# Mutational analysis of a minibinder against a phytase-like domain-containing protein

The target is a phytase-like domain-containing protein from *Candidatus* Venteria ishoeyi.

Target sequence: MSKLFHACSLLISLSLLNSVQAEILCTAIKPTQQKLCVIFSIMPDMATQQWFVESASGQSRSLPNMSAAMLQVSDIAIDEQGQWLAVLSVGEGHPILEVFALKSILQNSGKAQWEINPYPGWLSLEGWQAGILSLQTDRLLSGKVYDSSDWPEAETTQTYYLNPKTGKLSRK

Starting binder: QDANESRLIVAVEFFQQLIDMLEAKAEDDPDSEETQELIKEAKEKKAALEEAIKEIRAERARRQRQ

Predicted starting complex, target first:
Amino acid sequence: MSKLFHACSLLISLSLLNSVQAEILCTAIKPTQQKLCVIFSIMPDMATQQWFVESASGQSRSLPNMSAAMLQVSDIAIDEQGQWLAVLSVGEGHPILEVFALKSILQNSGKAQWEINPYPGWLSLEGWQAGILSLQTDRLLSGKVYDSSDWPEAETTQTYYLNPKTGKLSRK
Amino acid sequence: QDANESRLIVAVEFFQQLIDMLEAKAEDDPDSEETQELIKEAKEKKAALEEAIKEIRAERARRQRQ
């Protein structure tokens, strides 16, 4: 009875969120066993986001001042030490990668430290390792990480490593 | 247990924000049948989420009585 009721309740909750109007993404905050989540809508003209954190006990707290640069959130990831948040968002095929200090996000003060926004181009998050963010792109990135959209196209997929403490990109 | 309830509460907040935005759009374009259909759908989703919360709370109350 209890397991079946719990399974049915979970399925109802997921079904209610998985509609054409809303999607949800979550990533773990490993040191505190919390999760950071976003519910977002991709409907034309009425796109909105709702960020929240779930505690280890499962209680959720809304973060109403947090917003990604674009309304459709494609990926989120937090480093193993729970210090940095990477958010990949897209709008009309335009990807933007933002990197935030997680402490600021949890205090509901969500201003990005770094931004990579190629136009045209694509980005993917490959993950965090030892506090360094790995990403891939079809662009030849250079210099310090600032708002820039004019990077040349590469012939092959390029992998870069972003140090969130300095904003420095490297190829290896 | 409580993870489902609190997440559903956040989802209710999300759909209420969506309803508010859609109703503001409807004031600017009151003849839009598309906007009215979206409002109806969003309200139905919100109501379903509220019912799920009610069921979770009722199950918790039954367990505490035992």

All structures and binding outcomes are computed predictions, untested by experiment.

## 1. F14L

Phe14, on the binder's first helix, rests against target Ala22, Ile39, Phe40, Thr48 and Gln50. With leucine here, predicted binding is stronger, and this mutant becomes the baseline. Leu14 contacts target Ile39, Phe40, Thr48 and Gln49, while a shift in pose brings binder Phe15 onto target Ala22. The smaller hydrophobic side chain may let the helix settle better against the target's strands.

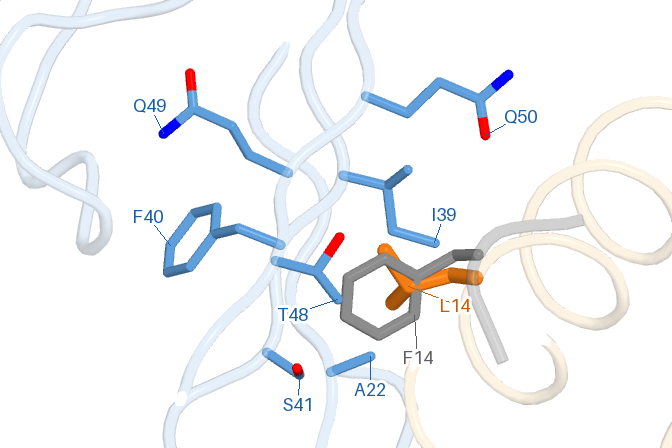
F14L, with the old side chain gray, the new one orange and target residues, including Ile39, Phe40 and Thr48, blue. Dashes in these pictures mark polar contacts in a single prediction; the text counts only contacts that most of the models share.

## 2. D2N, A3R, N4E

Binder Asp2 and Ala3 only graze the region around target Gly58, and binder Asn4 has no stable partner. The triple mutant is superior by the score and is carried forward. Arg3 forms a salt bridge with target Glu54 and a hydrogen bond to the backbone of target Ala56. These bonds plausibly help, although no mutation is tested separately.

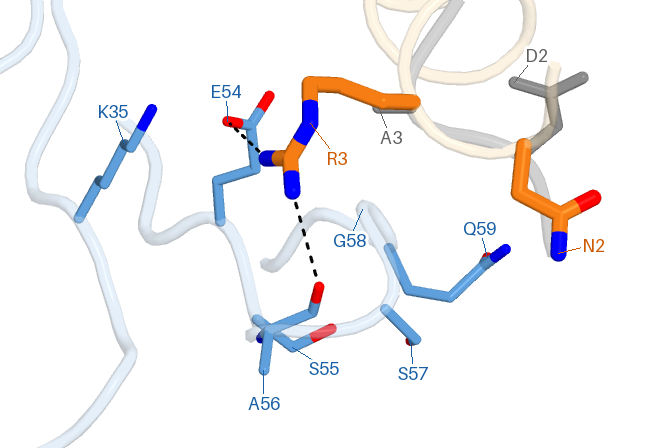
A3R and D2N near target Glu54, Ala56 and Gly58.

## 3. V10I

Binder Val10 lies against target Ile39 and Phe52. Isoleucine leaves predicted binding essentially unchanged and is not adopted. Of those two target partners it keeps only Phe52, and binder Ser6 and Gln17 lose hydrogen bonds, so the extra carbon seems merely tolerated.

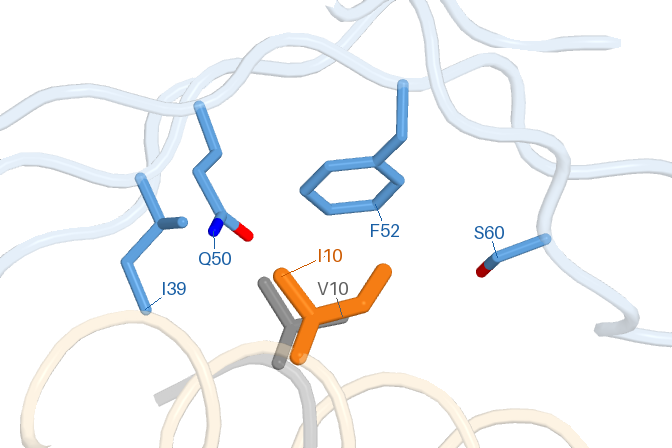
V10I beside target Ile39 and Phe52.

## 4. F15H, Q17E, L18I

Binder Phe15 contacts target Val20 and Ala22, Gln17 hydrogen-bonds to target Thr48 and Gln50, and Leu18 meets target Ser41, Met43 and Thr48. Predicted binding is far weaker, so the baseline stands. Glu17 retains the hydrogen bonds, but His15 and Ile18 hardly reach the target, which points to lost hydrophobic packing as a likely cause.

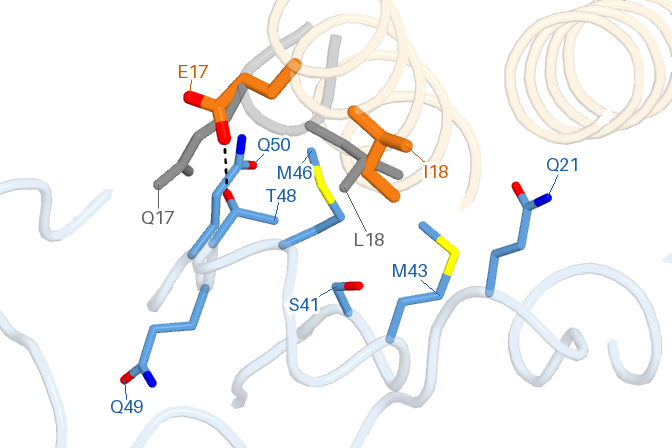
L18I and Q17E with target Met43, Thr48 and Gln50.

## 5. A11L, E13F, L14I

Binder Ala11 and Glu13 brush target Ile39 and Gln50 respectively, while Leu14 nestles among target Ile39 to Ser41 and Thr48 to Gln50. The combination is predicted to be very harmful and is discarded. No reliable pose emerges. Crowding by two larger side chains and a poorly fitting β-branched isoleucine are both possible explanations.

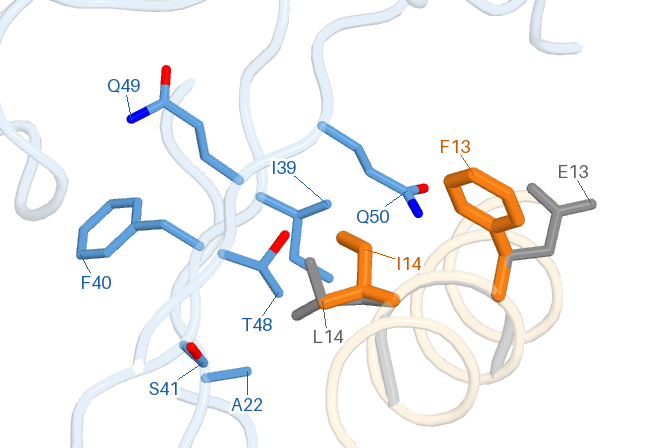
L14I and E13F laid onto the baseline pose, near target Ile39 and Gln50.

## 6. L14S, M21F, K45Y

Binder Leu14 occupies that same site, and Met21 touches target Met46. Lys45, on the binder's second helix, contacts target Leu14 and hydrogen-bonds to target Asn18 and the Val20 backbone. Predicted binding is greatly reduced, and the mutant is dropped. In a shifted pose, Ser14 hydrogen-bonds to target Thr48, Phe21 finds no lasting partner, and Tyr45 meets target Val20 and Met43. Lost packing at binder positions 14 and 21 may contribute.

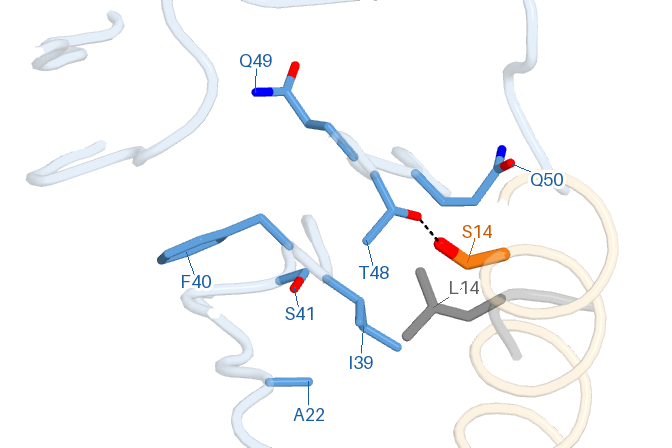
L14S among target Ile39, Phe40 and Thr48.

## 7. K45Q

Binder Lys45, which engages target Leu14, Asn18 and Val20, now changes alone. Glutamine is inferior by the score, so lysine stays. Gln45 makes only faint contact with target Leu14, suggesting that in this setting the shorter side chain cannot hold the loop.

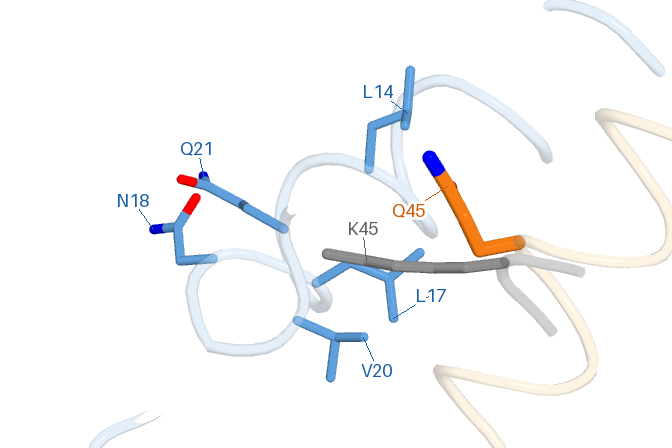
K45Q near target Leu14, Asn18 and Val20.

## 8. K25R

Binder Lys25 forms a salt bridge with target Asp45 and leans on target Met46. The mutation is predicted to be harmless but brings no gain, and the baseline remains. Arginine reproduces both contacts, as expected of another long, positive side chain.

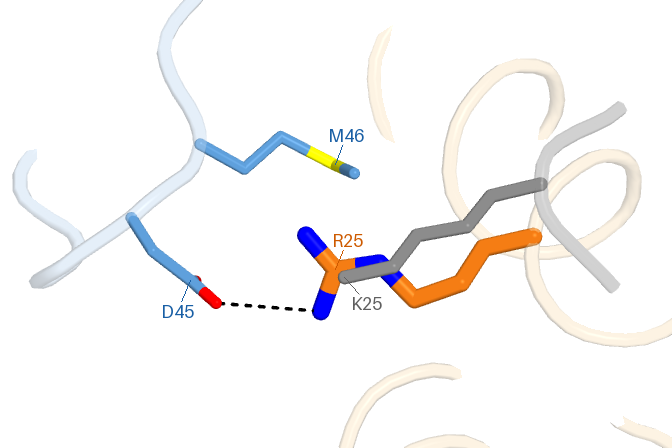
K25R with target Asp45 and Met46.

## 9. R7Y, V10Y, L14Q

Binder Arg7 touches target Ile24 and pairs with target Glu54, while binder Val10 and Leu14 cover the strands around target Ile39. Far inferior by the score, this mutant is set aside. Its pose is uncertain, but removing a positive charge, adding bulk and putting a polar group in a hydrophobic site could each be costly.

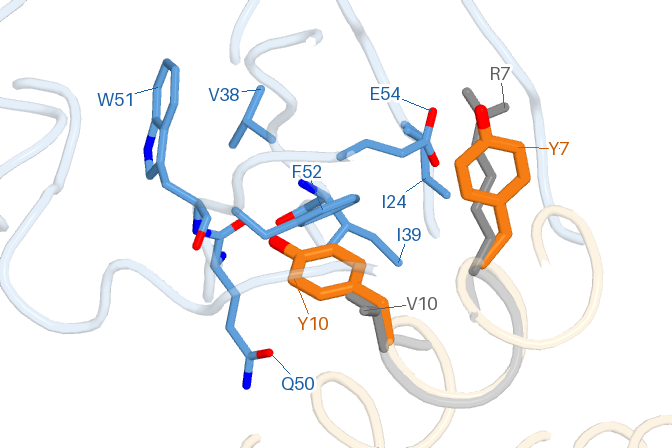
R7Y and V10Y laid onto the baseline pose, near target Ile24, Phe52 and Glu54.

## 10. Q17L

Binder Gln17 hydrogen-bonds to target Thr48 and Gln50. Predicted binding is weaker with leucine, which is not kept. Leu17 still touches target Thr48, but its side chain cannot form hydrogen bonds, probably a disadvantage on this polar patch.

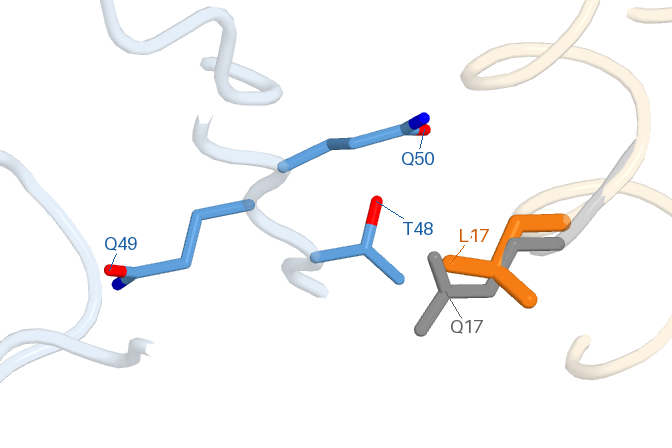
Q17L beside target Thr48, Gln49 and Gln50.

## 11. R7D

Binder Arg7 reaches target Ile24 and Glu54 despite the nearby positive charge of target Lys35. Aspartate sharply reduces predicted binding and is rejected. The binder can no longer be placed with confidence. A short acidic side chain would presumably forfeit both packing and salt bridge, and might repel target Glu54.

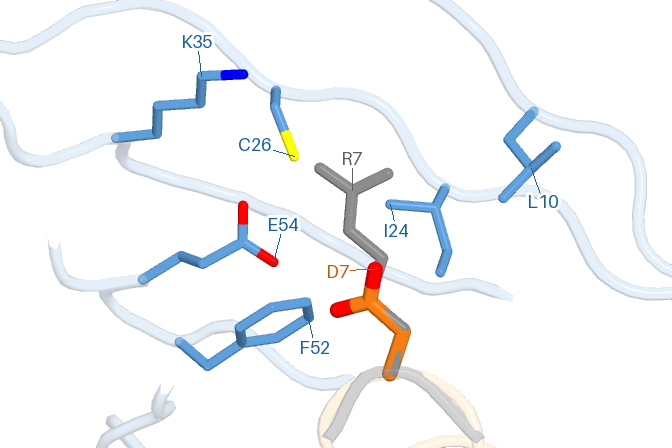
R7D laid onto the baseline pose, near target Ile24, Lys35 and Glu54.

## 12. V10I, L38Y, K45Q

Binder Val10 contacts target Ile39 and Phe52. On the binder's second helix, Leu38 touches target Met43 and Lys45 holds the loop around target Asn18. Predicted binding is improved, and all three mutations enter the baseline.

Ile10 now meets target Gln50 and Phe52, Tyr38 spans target Met43 and Pro44, and Gln45 hydrogen-bonds to target Ser13 and the Val20 backbone. Alone, V10I is neutral and K45Q unfavorable, so the gain may reflect the broader aromatic surface or an interplay among the mutations. L38Y is never tested by itself.

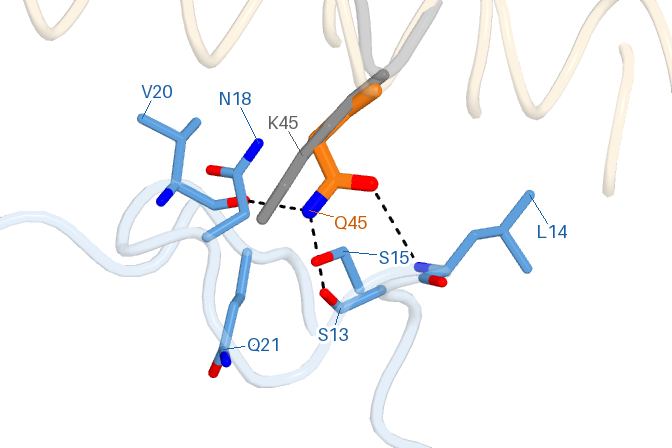
K45Q with target Ser13, Asn18 and Val20.

## 13. S6H

Binder Ser6 hydrogen-bonds to target Ser60. The mutant is about level by the score, and serine is retained. His6 lies against target Gln59 instead, apparently an even trade.

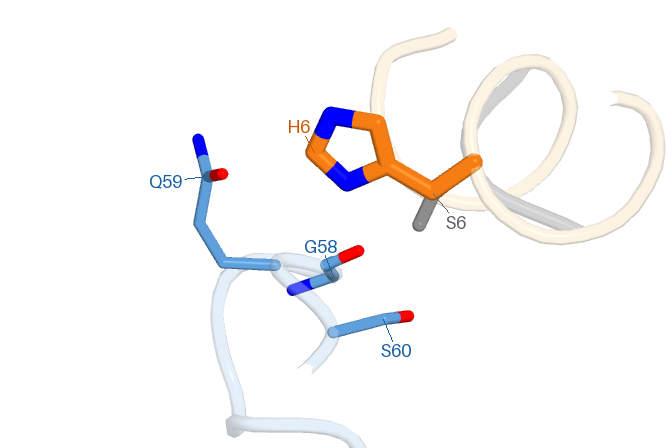
S6H near target Gln59 and Ser60.

## 14. R7E, K25F, E41K

Binder Arg7 and Lys25 pair with target Glu54 and Asp45 respectively, and binder Glu41 hydrogen-bonds to target Asn18 and Ser19. Together the mutations are predicted to be severely harmful, and none is kept. There is no dependable pose to inspect. An acid at binder position 7 recalls R7D, though the other changes may also matter.

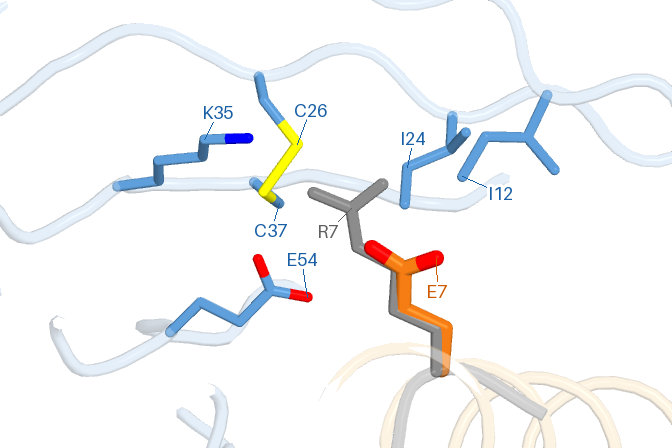
R7E with target Ile24, Lys35 and Glu54.

## 15. Q17K

In the current baseline, binder Gln17 hydrogen-bonds to target Thr48. Predicted binding is roughly unchanged, so glutamine stays. Lys17 bonds to the backbone of target Gln49, with contacts gained and lost elsewhere. Compared with Q17L, this suggests that hydrogen bonding here matters more than the exact partner.

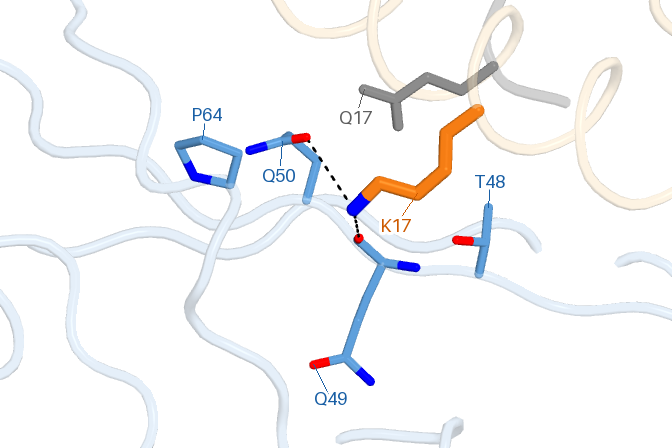
Q17K beside target Thr48, Gln49 and Gln50.

## 16. R3E

Binder Arg3 bonds to target Glu54 and the Ala56 backbone, close to target Lys35. Reversing its charge weakens predicted binding, and the baseline holds. Glu3 gains a salt bridge with target Lys35, but loses the backbone bond and sits beside the like-charged target Glu54. That glutamate appears to be the more valuable partner.

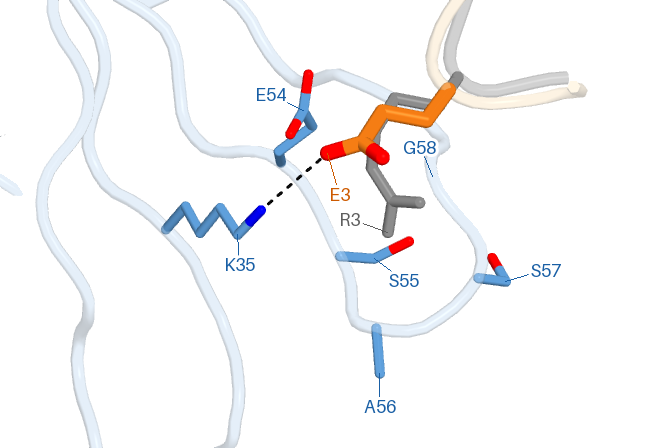
R3E near target Lys35, Glu54 and Ala56.

## 17. L49A

Leu49, on the binder's second helix, touches target Leu14. Shortening it to alanine is predicted to be helpful, and the mutation is kept. Ala49 makes no persistent contact, and binder Lys25 loses its hold on target Asp45 and Met46. The contacts do not explain the gain.

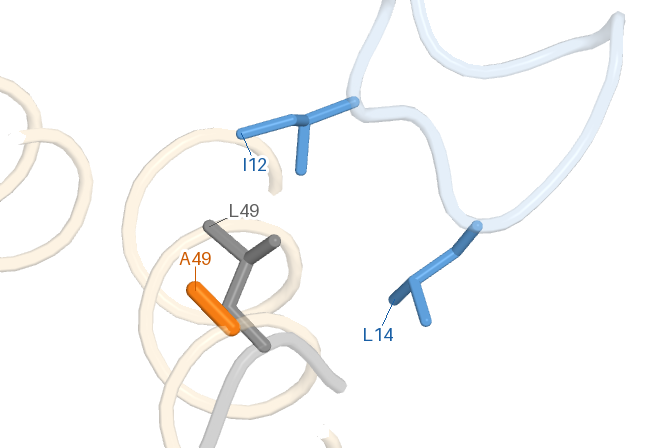
L49A with target Ile12 and Leu14.

## The final design and what the target favors

The best design carries D2N, A3R, N4E, V10I, F14L, L38Y, K45Q and L49A. Its predicted binding is far stronger than that of the starting binder, and its interface is modelled with confidence.

Final binder: QNREESRLIIAVELFQQLIDMLEAKAEDDPDSEETQEYIKEAKEQKAAAEEAIKEIRAERARRQRQ

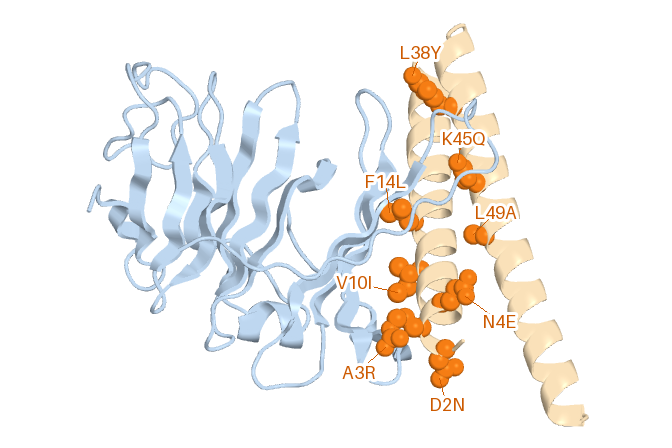
The final complex, with the target pale blue, the binder pale orange and side chains that differ from the start as orange spheres.

The predictions favor a first helix with arginines at positions 3 and 7, both paired with target Glu54. Over the target's strands they favor medium-sized hydrophobic residues: valine or isoleucine at binder position 10 against target Phe52, and leucine at 14 against target Ile39 and Phe40. Binder Phe15 extends this surface toward target Val20, and binder Leu18, Met21 and Leu22 cover the loop bearing target Met43 and Met46. Binder position 17 suits a hydrogen-bonding side chain such as glutamine or lysine.

On the second helix, the preferred design sets Tyr38 against target Met43 and Pro44, while polar Glu41 and Gln45 engage the loop around target Asn18. Glutamine at binder position 45 is favored only alongside Ile10 and Tyr38, and alanine is preferred to leucine at 49.

The predictions argue against acids at binder positions 3 and 7 and leucine at 17. They also disfavor polar replacements at 14 and 15, though that evidence comes only from combined mutations.